# A minibinder against a DUF7296 protein

The starting design is a 78-residue minibinder that lays its first helix across a loop-rich face of a DUF7296 domain-containing protein from Bacillales.

Target sequence: MSLKYYTAHQNNSGGYFIQNNDVRETVIIQANNVEDALKKLEMITEDYSEYCPCCGERWSEYWDDEDGTEQPMIYGENVYETSPTMFRESAIIYHADGRKEIVVHESKGDI

Starting binder: SVKSIILKLKHLIHQLKQHKHPGHQEQLIFEIRILILMYLEIMKNIHHEDYDPEELKKEKEAVIEGIELIEEVEKANQ

Predicted complex (target, then binder):
């Protein structure tokens, strides 16, 4: 077994994203396999669940890559090199060693 | 990149299956169409003998799924 990164996305149920020290628009989980990643995601998001009839569940099982990636990625791009969009300003990485790392995306034109 | 376009497309397809409000669906359909057009334009210009045929098949399947879902949603909203 080898550790990989699994990328999940928050739905904007109710018309907003939750952004705090536990969850962001993108949640990336380092785990031994996608099944372990799902267990971790369910624990992380347990207190942030919401269903909206117009928008659906805030958290559902959907991964960018069910086989995982060697580095934390969003849509196949390095998380540290991802530019912000209207729906994606930040990510949080849950490393296997227990570190939580928040990445706030930066526009290349900021400086 | 083609990979990033397809991954975004698959995610928007997942969202379109979840969102029931016609206004939200219309916005998602607009974005899905843009991604499909971008993919097709890139694939017109790519050197095809270097392209993995299994990846090409998966990419075309995602595009077809997107088109079929859009048609289904637009019909339901008439």
């Amino acid at each position: 077994m080898s550790l990989k990164y699994y990328t999940a996305h928050q739905n904007n149920s109710g018309g907003y994203f939750i952004q705090n020290n536990d969850v962001r628009e993108t949640v990336i989980i380092q785990a031994n396999n996608v099944e372990d990643a799902l267990k971790k995601l369910e624990m992380i998001t347990e207190d942030y669940s919401e269903y909206c009839p117009c928008c659906g569940e805030r958290w559902s099982e959907y991964w960018d890559d069910e086989d995982g990636t060697e580095q934390p990625m969003i849509y196949g791009e390095n998380v540290y090199e991802t530019s912000p969009t209207m729906f994606r300003e930040s990510a949080i990485i849950y490393h296997a060693d227990g570190r939580k790392e928040i990445v706030v995306h930066e526009s290349k034109g900021d400086i | 990149s083609v990979k990033s376009i397809i991954l975004k497309l698959k995610h928007l397809i997942h969202q379109l299956k979840q969102h029931k409000h016609p206004g939200h669906q219309e916005q998602l359909i607009f974005e899905i169409r843009i991604l499909i057009l971008m993919y097709l334009e890139i694939m017109k210009n790519i050197h095809h003998e270097d392209y993995d045929p299994e990846e090409l098949k998966k990419e075309k399947e995602a595009v077809i799924e997107g088109i079929e879902l859009i048609e289904e949603v637009e019909k339901a909203n008439q």

All structures and effects of sequence changes here are computed predictions, not measurements. Target residues are always labelled as such; the others belong to the binder.

On the first helix, Leu7, Lys8 and His11 gather around target Tyr75, while His11 and His14 meet target Tyr62. In the following loop, Lys20 and His21 form backbone hydrogen bonds with the backbone of target Cys54. Each round makes swaps in the parent sequence, the best design so far, and is judged against it.

## The first helix and its adjoining loop

Round 1. Leu7 rests on target Tyr75, Lys10 grazes target Tyr62, and Lys20 pairs backbones with target Cys54. What does L7M + K10Y + K20L do?

Prediction: It is predicted to diminish binding sharply. No reliable pose emerges, so contacts cannot identify the responsible swap.

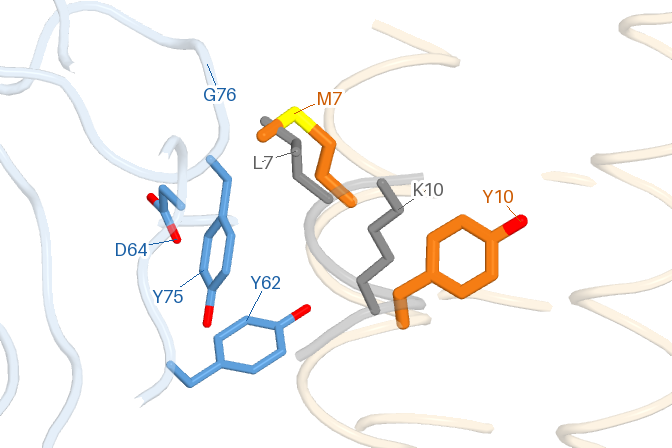
L7M + K10Y near target Tyr62 and Tyr75, with old side chains gray, new ones orange and target residues blue. Dashes in these pictures mark polar contacts in a single prediction; the description keeps to bonds found in a majority of the models.

Round 2. Ser4 hydrogen-bonds to target Glu77 and the backbone of target Tyr75; His21 pairs backbones with target Cys54. How does S4A + H21R fare?

Prediction: The pair is predicted to diminish binding greatly. Ala4 touches target Glu77 and Arg21 touches target Cys54, but their hydrogen bonds vanish, as does His19's to target Asn11. Those losses probably account for the drop.

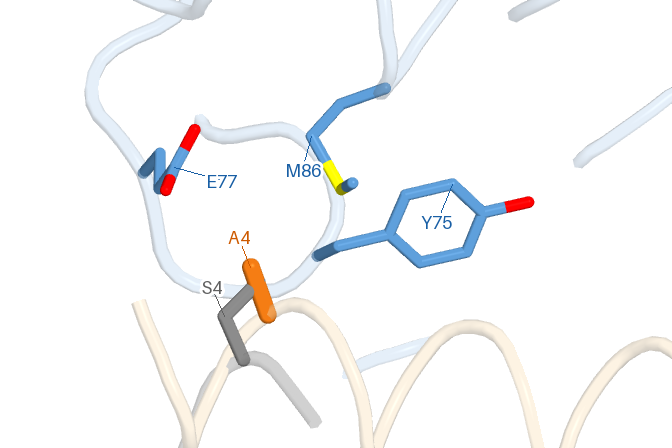
S4A beside target Tyr75, Glu77 and Met86.

Round 3. Leu7 leans on target Tyr75, and Lys10 brushes target Tyr62. What follows from L7I + K10S?

Prediction: These swaps are predicted to boost binding, and both enter the parent sequence. Ile7 contacts target Asp64 and Tyr75, and Ser10's backbone hydrogen-bonds to target Tyr62. Ser4 and Lys8 reach target Met86, with Lys8 also bonding to target Thr85's backbone. Branched isoleucine and small serine may together seat the helix better.

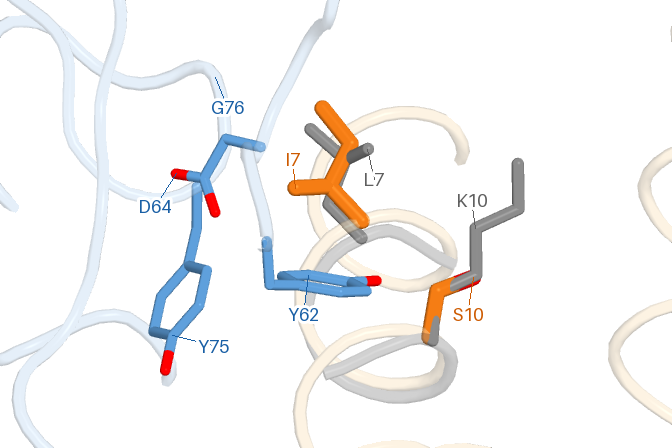
L7I + K10S near target Tyr62, Asp64 and Tyr75.

Round 4. Ile7 touches target Asp64 and Tyr75, while Lys8 meets target Tyr75, Thr85 and Met86. What about I7L + K8N?

Prediction: This is predicted to diminish binding steeply, with no dependable pose. Leucine allowed a pose earlier, so suspicion falls partly on the short, polar Asn8, though neither swap is isolated.

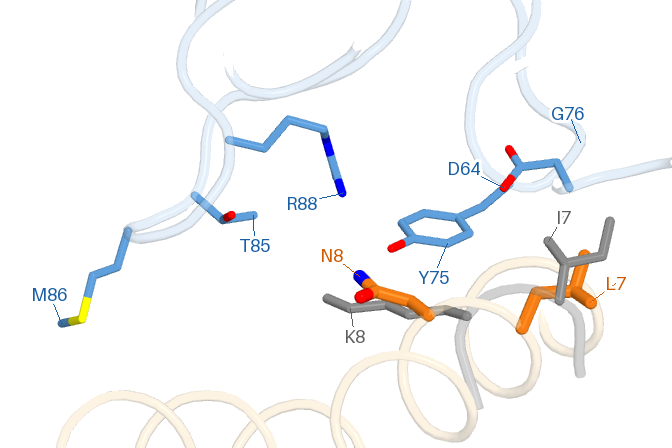
I7L + K8N among target Asp64, Tyr75, Thr85 and Met86.

Round 5. Ser4 bonds to target Tyr75's backbone and touches target Met86. On the second helix, Met38 contacts target Thr85, which Leu35 only skims. What does S4V + L35Q + M38Q bring?

Prediction: The trio is predicted to diminish binding greatly. The binder shifts, neither glutamine holds a contact, and Lys8 loses target Thr85 and Met86. Val4 touches target Tyr75 but lacks serine's hydrogen-bonding hydroxyl, which may contribute.

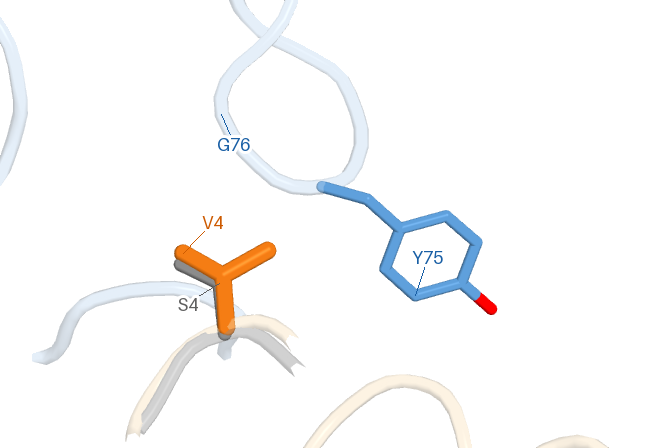
S4V near target Tyr75 and Gly76, with the old binder laid onto the new pose.

## From the target's tyrosines to its cysteine loop

Round 6. Gln18 lightly brushes the target's cysteine loop, while His19 hydrogen-bonds to target Asn11 and touches target Cys55. How does Q18N + H19I compare?

Prediction: It is predicted to diminish binding sharply. Asn18 grazes target Cys55 and Ile19 rests against it, but isoleucine cannot replace histidine's hydrogen bond, a likely cost. Met38 also leaves target Thr85.

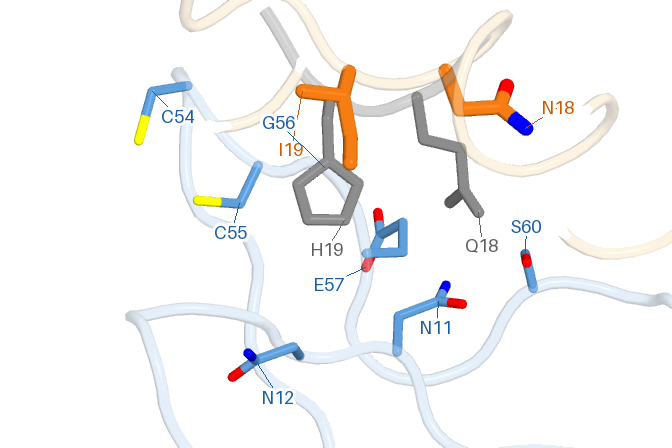
Q18N + H19I beside target Asn11, Cys54 and Cys55.

Round 7. Lys8 meets target Tyr75, Thr85 and Met86, and Ser10's backbone bonds to target Tyr62. His11 nestles among target His9, Tyr62 and Tyr75, hydrogen-bonding to the last. What does K8V + S10Y + H11Y do?

Prediction: Together they are predicted to diminish binding severely, leaving no trustworthy pose. Tyrosine may be too large for His11's niche, although the other swaps could also be responsible.

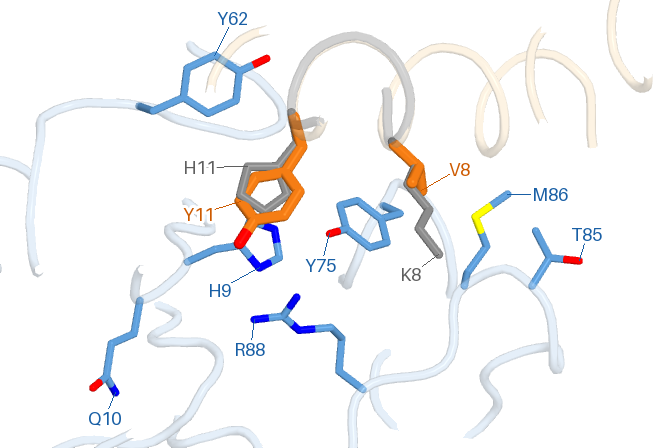
K8V + H11Y near target His9, Tyr62 and Tyr75, with the variant laid onto the earlier design's pose.

Round 8. Lys3 grazes target Asp65; His14 hydrogen-bonds to target Ser60 and lies against target Tyr62. What comes of K3G + H14R?

Prediction: The pair is predicted to diminish binding greatly, and the binder's placement becomes uncertain. Glycine may loosen the helix, or arginine may fit poorly where a compact ring sat.

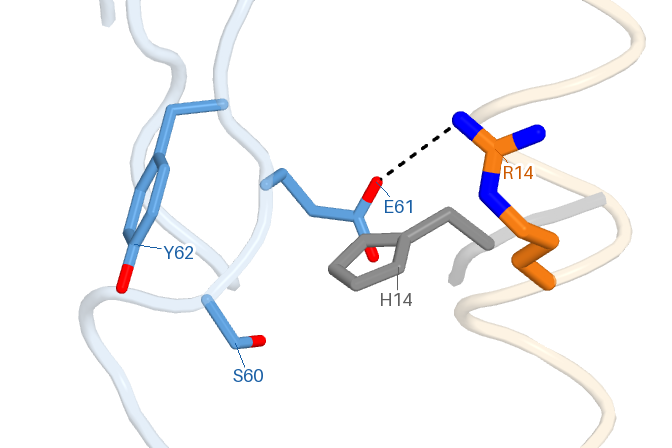
H14R beside target Ser60, Glu61 and Tyr62.

Round 9. Ser10's backbone bonds to target Tyr62, and His19 engages target Asn11 and Cys55. What about S10M + H19M?

Prediction: This is predicted to diminish binding steeply. Met10 keeps the backbone bond, whereas Met19 touches target Cys55 without bonding to target Asn11. His11 also loses its backbone bond to target Tyr62. The missing hydrogen bonds may outweigh new packing by Ser4 and His21.

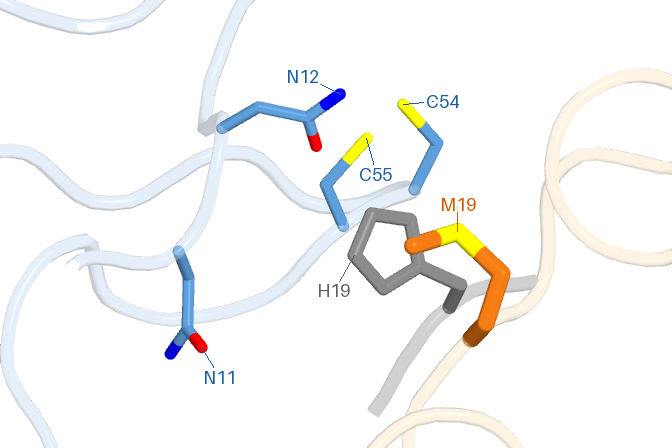
H19M near target Asn11 and Cys55.

## The two ends of the first helix

Round 10. Ser4 bonds to target Tyr75's backbone and touches target Met86; Gln18 only skims target Asn11 and the cysteine loop. How does S4R + Q18L fare?

Prediction: The swaps are predicted to boost binding and join the parent sequence. Arg4 lies against target Tyr75 and forms a salt bridge with target Glu77, while Leu18 settles on target Asn11. Ile7 replaces Ser10 in backbone bonding to target Tyr62. Charge pairing and closer packing plausibly outweigh Lys8's loss of target Thr85 and Met86.

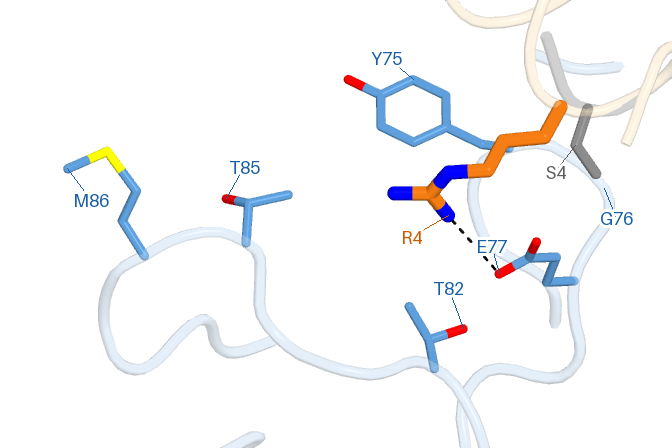
S4R near target Tyr75, Glu77 and Met86.

Round 11. Arg4 pairs with target Glu77, Ile7 contacts target Tyr62, Asp64 and Tyr75, and Leu18 touches target Asn11. What follows from R4L + I7K + L18V?

Prediction: They are predicted to diminish binding severely, with no reliable pose. Removing the salt bridge and placing a charge at a packing position are both plausible causes.

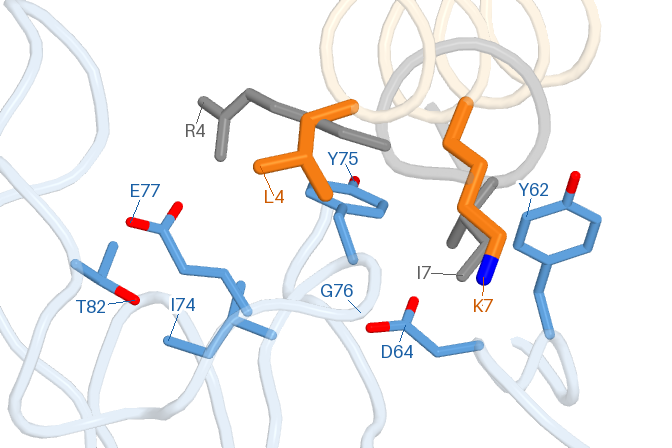
R4L + I7K among target Asp64, Tyr75 and Glu77.

## The target's aromatic patch and its flanks

Round 12. Lys8 rests on target Tyr75; Gln27 and Tyr39, on the second helix, have no lasting target contact. What does K8M + Q27E + Y39W do?

Prediction: The set is predicted to boost binding, so the parent sequence takes all three. Met8 stays on target Tyr75, Leu12 gains target Met86, and Lys3 leaves target Gly76. Uncharged methionine may suit this hydrophobic surface, though Glu27 and Trp39, still without steady contacts, could help indirectly.

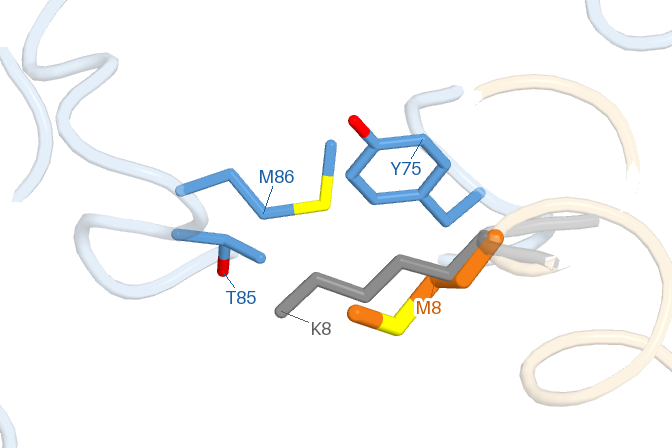
K8M beside target Tyr75, Thr85 and Met86.

Round 13. His11 sits among target His9, Tyr62 and Tyr75, and Leu18 touches target Asn11. How does H11N + L18Y compare?

Prediction: It is predicted to diminish binding sharply, and no credible pose remains. Asparagine can hydrogen-bond but probably cannot fill the ring's space; Tyr18 may add to the loss.

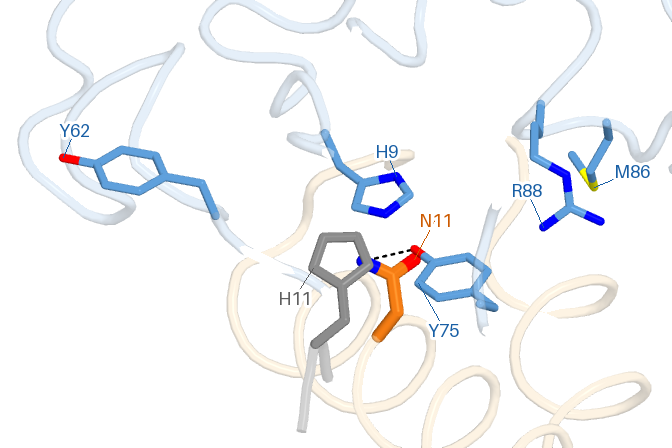
H11N among target His9, Tyr62 and Tyr75.

Round 14. Leu18 contacts target Asn11, and Lys20 pairs backbones with target Cys54. What about L18Y + K20A?

Prediction: These swaps are predicted to diminish binding greatly. The binder shifts, leaving Tyr18 and Ala20 only grazing the target's cysteine loop. His14 loses its bond to target Ser60, and Arg4 approaches the like-charged target Arg88. Bulky tyrosine may displace the helix end, but its effect is not isolated.

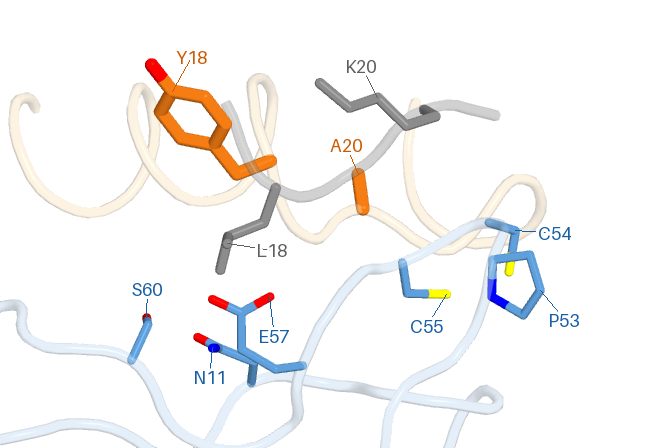
L18Y + K20A near target Asn11, Cys54 and Cys55.

Round 15. Arg4 forms a salt bridge with target Glu77, Leu12 touches target Met86, and Lys20's backbone bonds to target Cys54. What comes of R4S + L12R + K20H?

Prediction: The trio is predicted to diminish binding steeply. Yet Ser4 hydrogen-bonds to target Tyr75 and Glu77, Arg12 bonds to target Tyr75 and touches target Phe87, and His20 keeps the backbone pairing. Contacts alone explain little, though losing the salt bridge or adding charge at position 12 may matter.

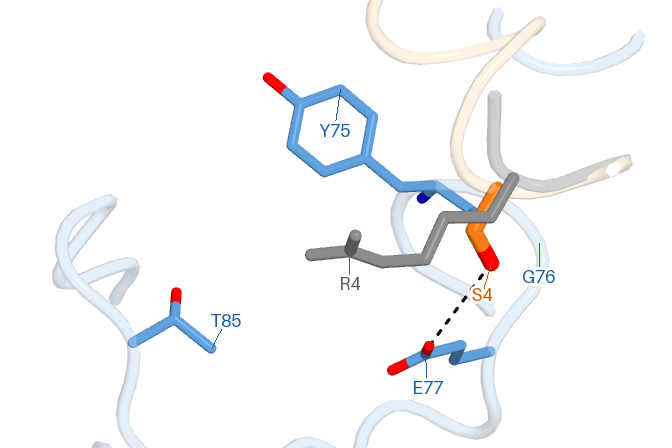
R4S beside target Tyr75 and Glu77.

Round 16. Met8 lies on target Tyr75, while His21 both touches and pairs backbones with target Cys54. How does M8V + H21F fare?

Prediction: This is predicted to diminish binding severely. Both new residues keep their packing partners, but the backbone bond disappears. Leu12 leaves target Met86, and Leu18 and His19 lose their hold on target Asn11, suggesting a wider loosening.

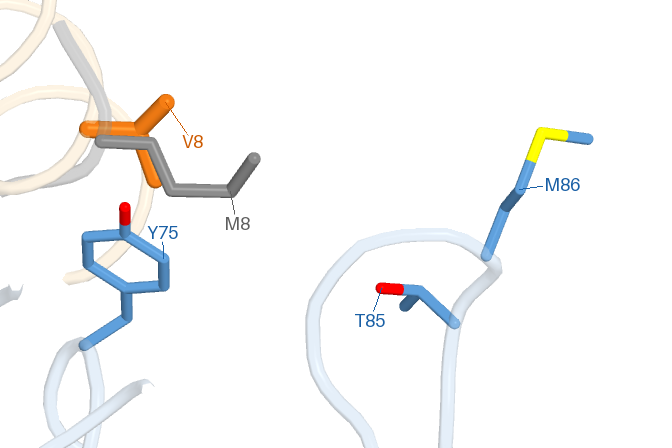
M8V near target Tyr75, Thr85 and Met86.

Round 17. Ile7 meets target Tyr62, Asp64 and Tyr75, and Met8 also touches target Tyr75. What does I7H + M8K bring?

Prediction: The pair is predicted to diminish binding sharply, with no dependable placement. Earlier parent sequences tolerate Lys8, so the polar ring at position 7 seems the likelier cause.

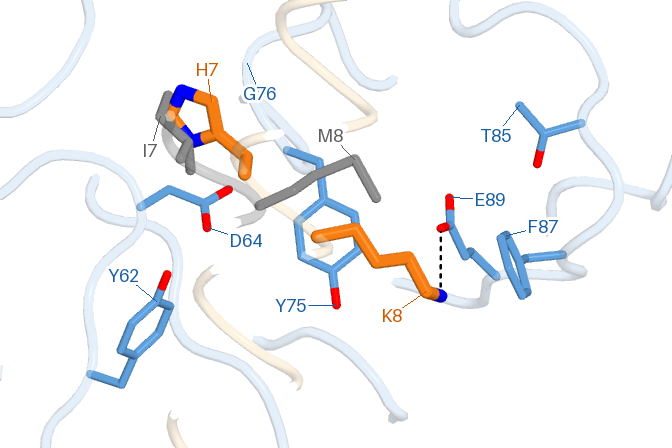
I7H + M8K among target Tyr62, Asp64 and Tyr75.

Round 18. Ile7 contacts target Tyr62, Asp64 and Tyr75; His19 bonds to target Asn11 and touches target Cys55. What follows from I7V + H19M?

Prediction: The swaps are predicted to diminish binding greatly. Val7 preserves isoleucine's contacts, but Met19 keeps only target Cys55, and Leu18 leaves target Asn11. As in rounds 6 and 9, losing His19's hydrogen bond is a likely factor.

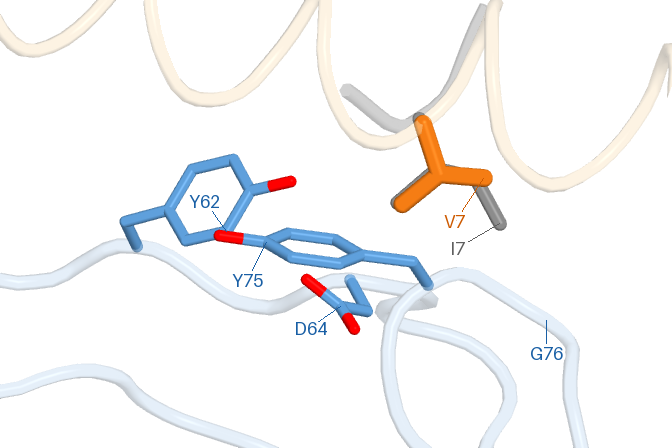
I7V beside target Tyr62, Asp64 and Tyr75.

## The whole interface

The best design comes from round 12 and carries S4R + L7I + K8M + K10S + Q18L + Q27E + Y39W. Its interface is modelled with confidence, and these swaps are predicted to boost binding greatly over the start.

Final binder: SVKRIIIMLSHLIHQLKLHKHPGHQEELIFEIRILILMWLEIMKNIHHEDYDPEELKKEKEAVIEGIELIEEVEKANQ

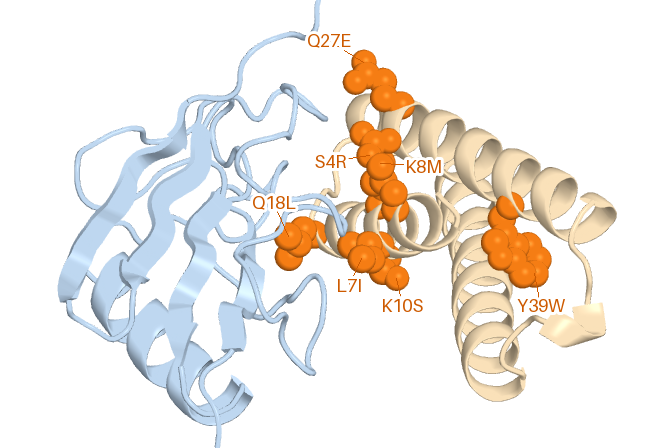
The final complex, with the target pale blue, the binder pale orange and side chains that differ from the start as orange spheres.

Because swaps always come in groups, the preferences of single positions are inferences. The predictions favor a helix with hydrophobic Ile7 and Met8 against target Tyr75, Leu12 against target Met86, and a small residue such as serine at position 10. At its ends, they favor positive Arg4 opposite target Glu77 and aliphatic Leu18 beside target Asn11.

They also favor histidines that both pack and hydrogen-bond: His11 among the target's aromatic rings, His14 at target Ser60 and Tyr62, and His19 at target Asn11 and Cys55. Lys20 and His21 are best kept, with their backbones paired to target Cys54. The predictions argue against nonpolar residues at binder positions 4 and 19, polar or charged ones at 7, short ones at 8, tyrosine at 18, and replacing these histidines.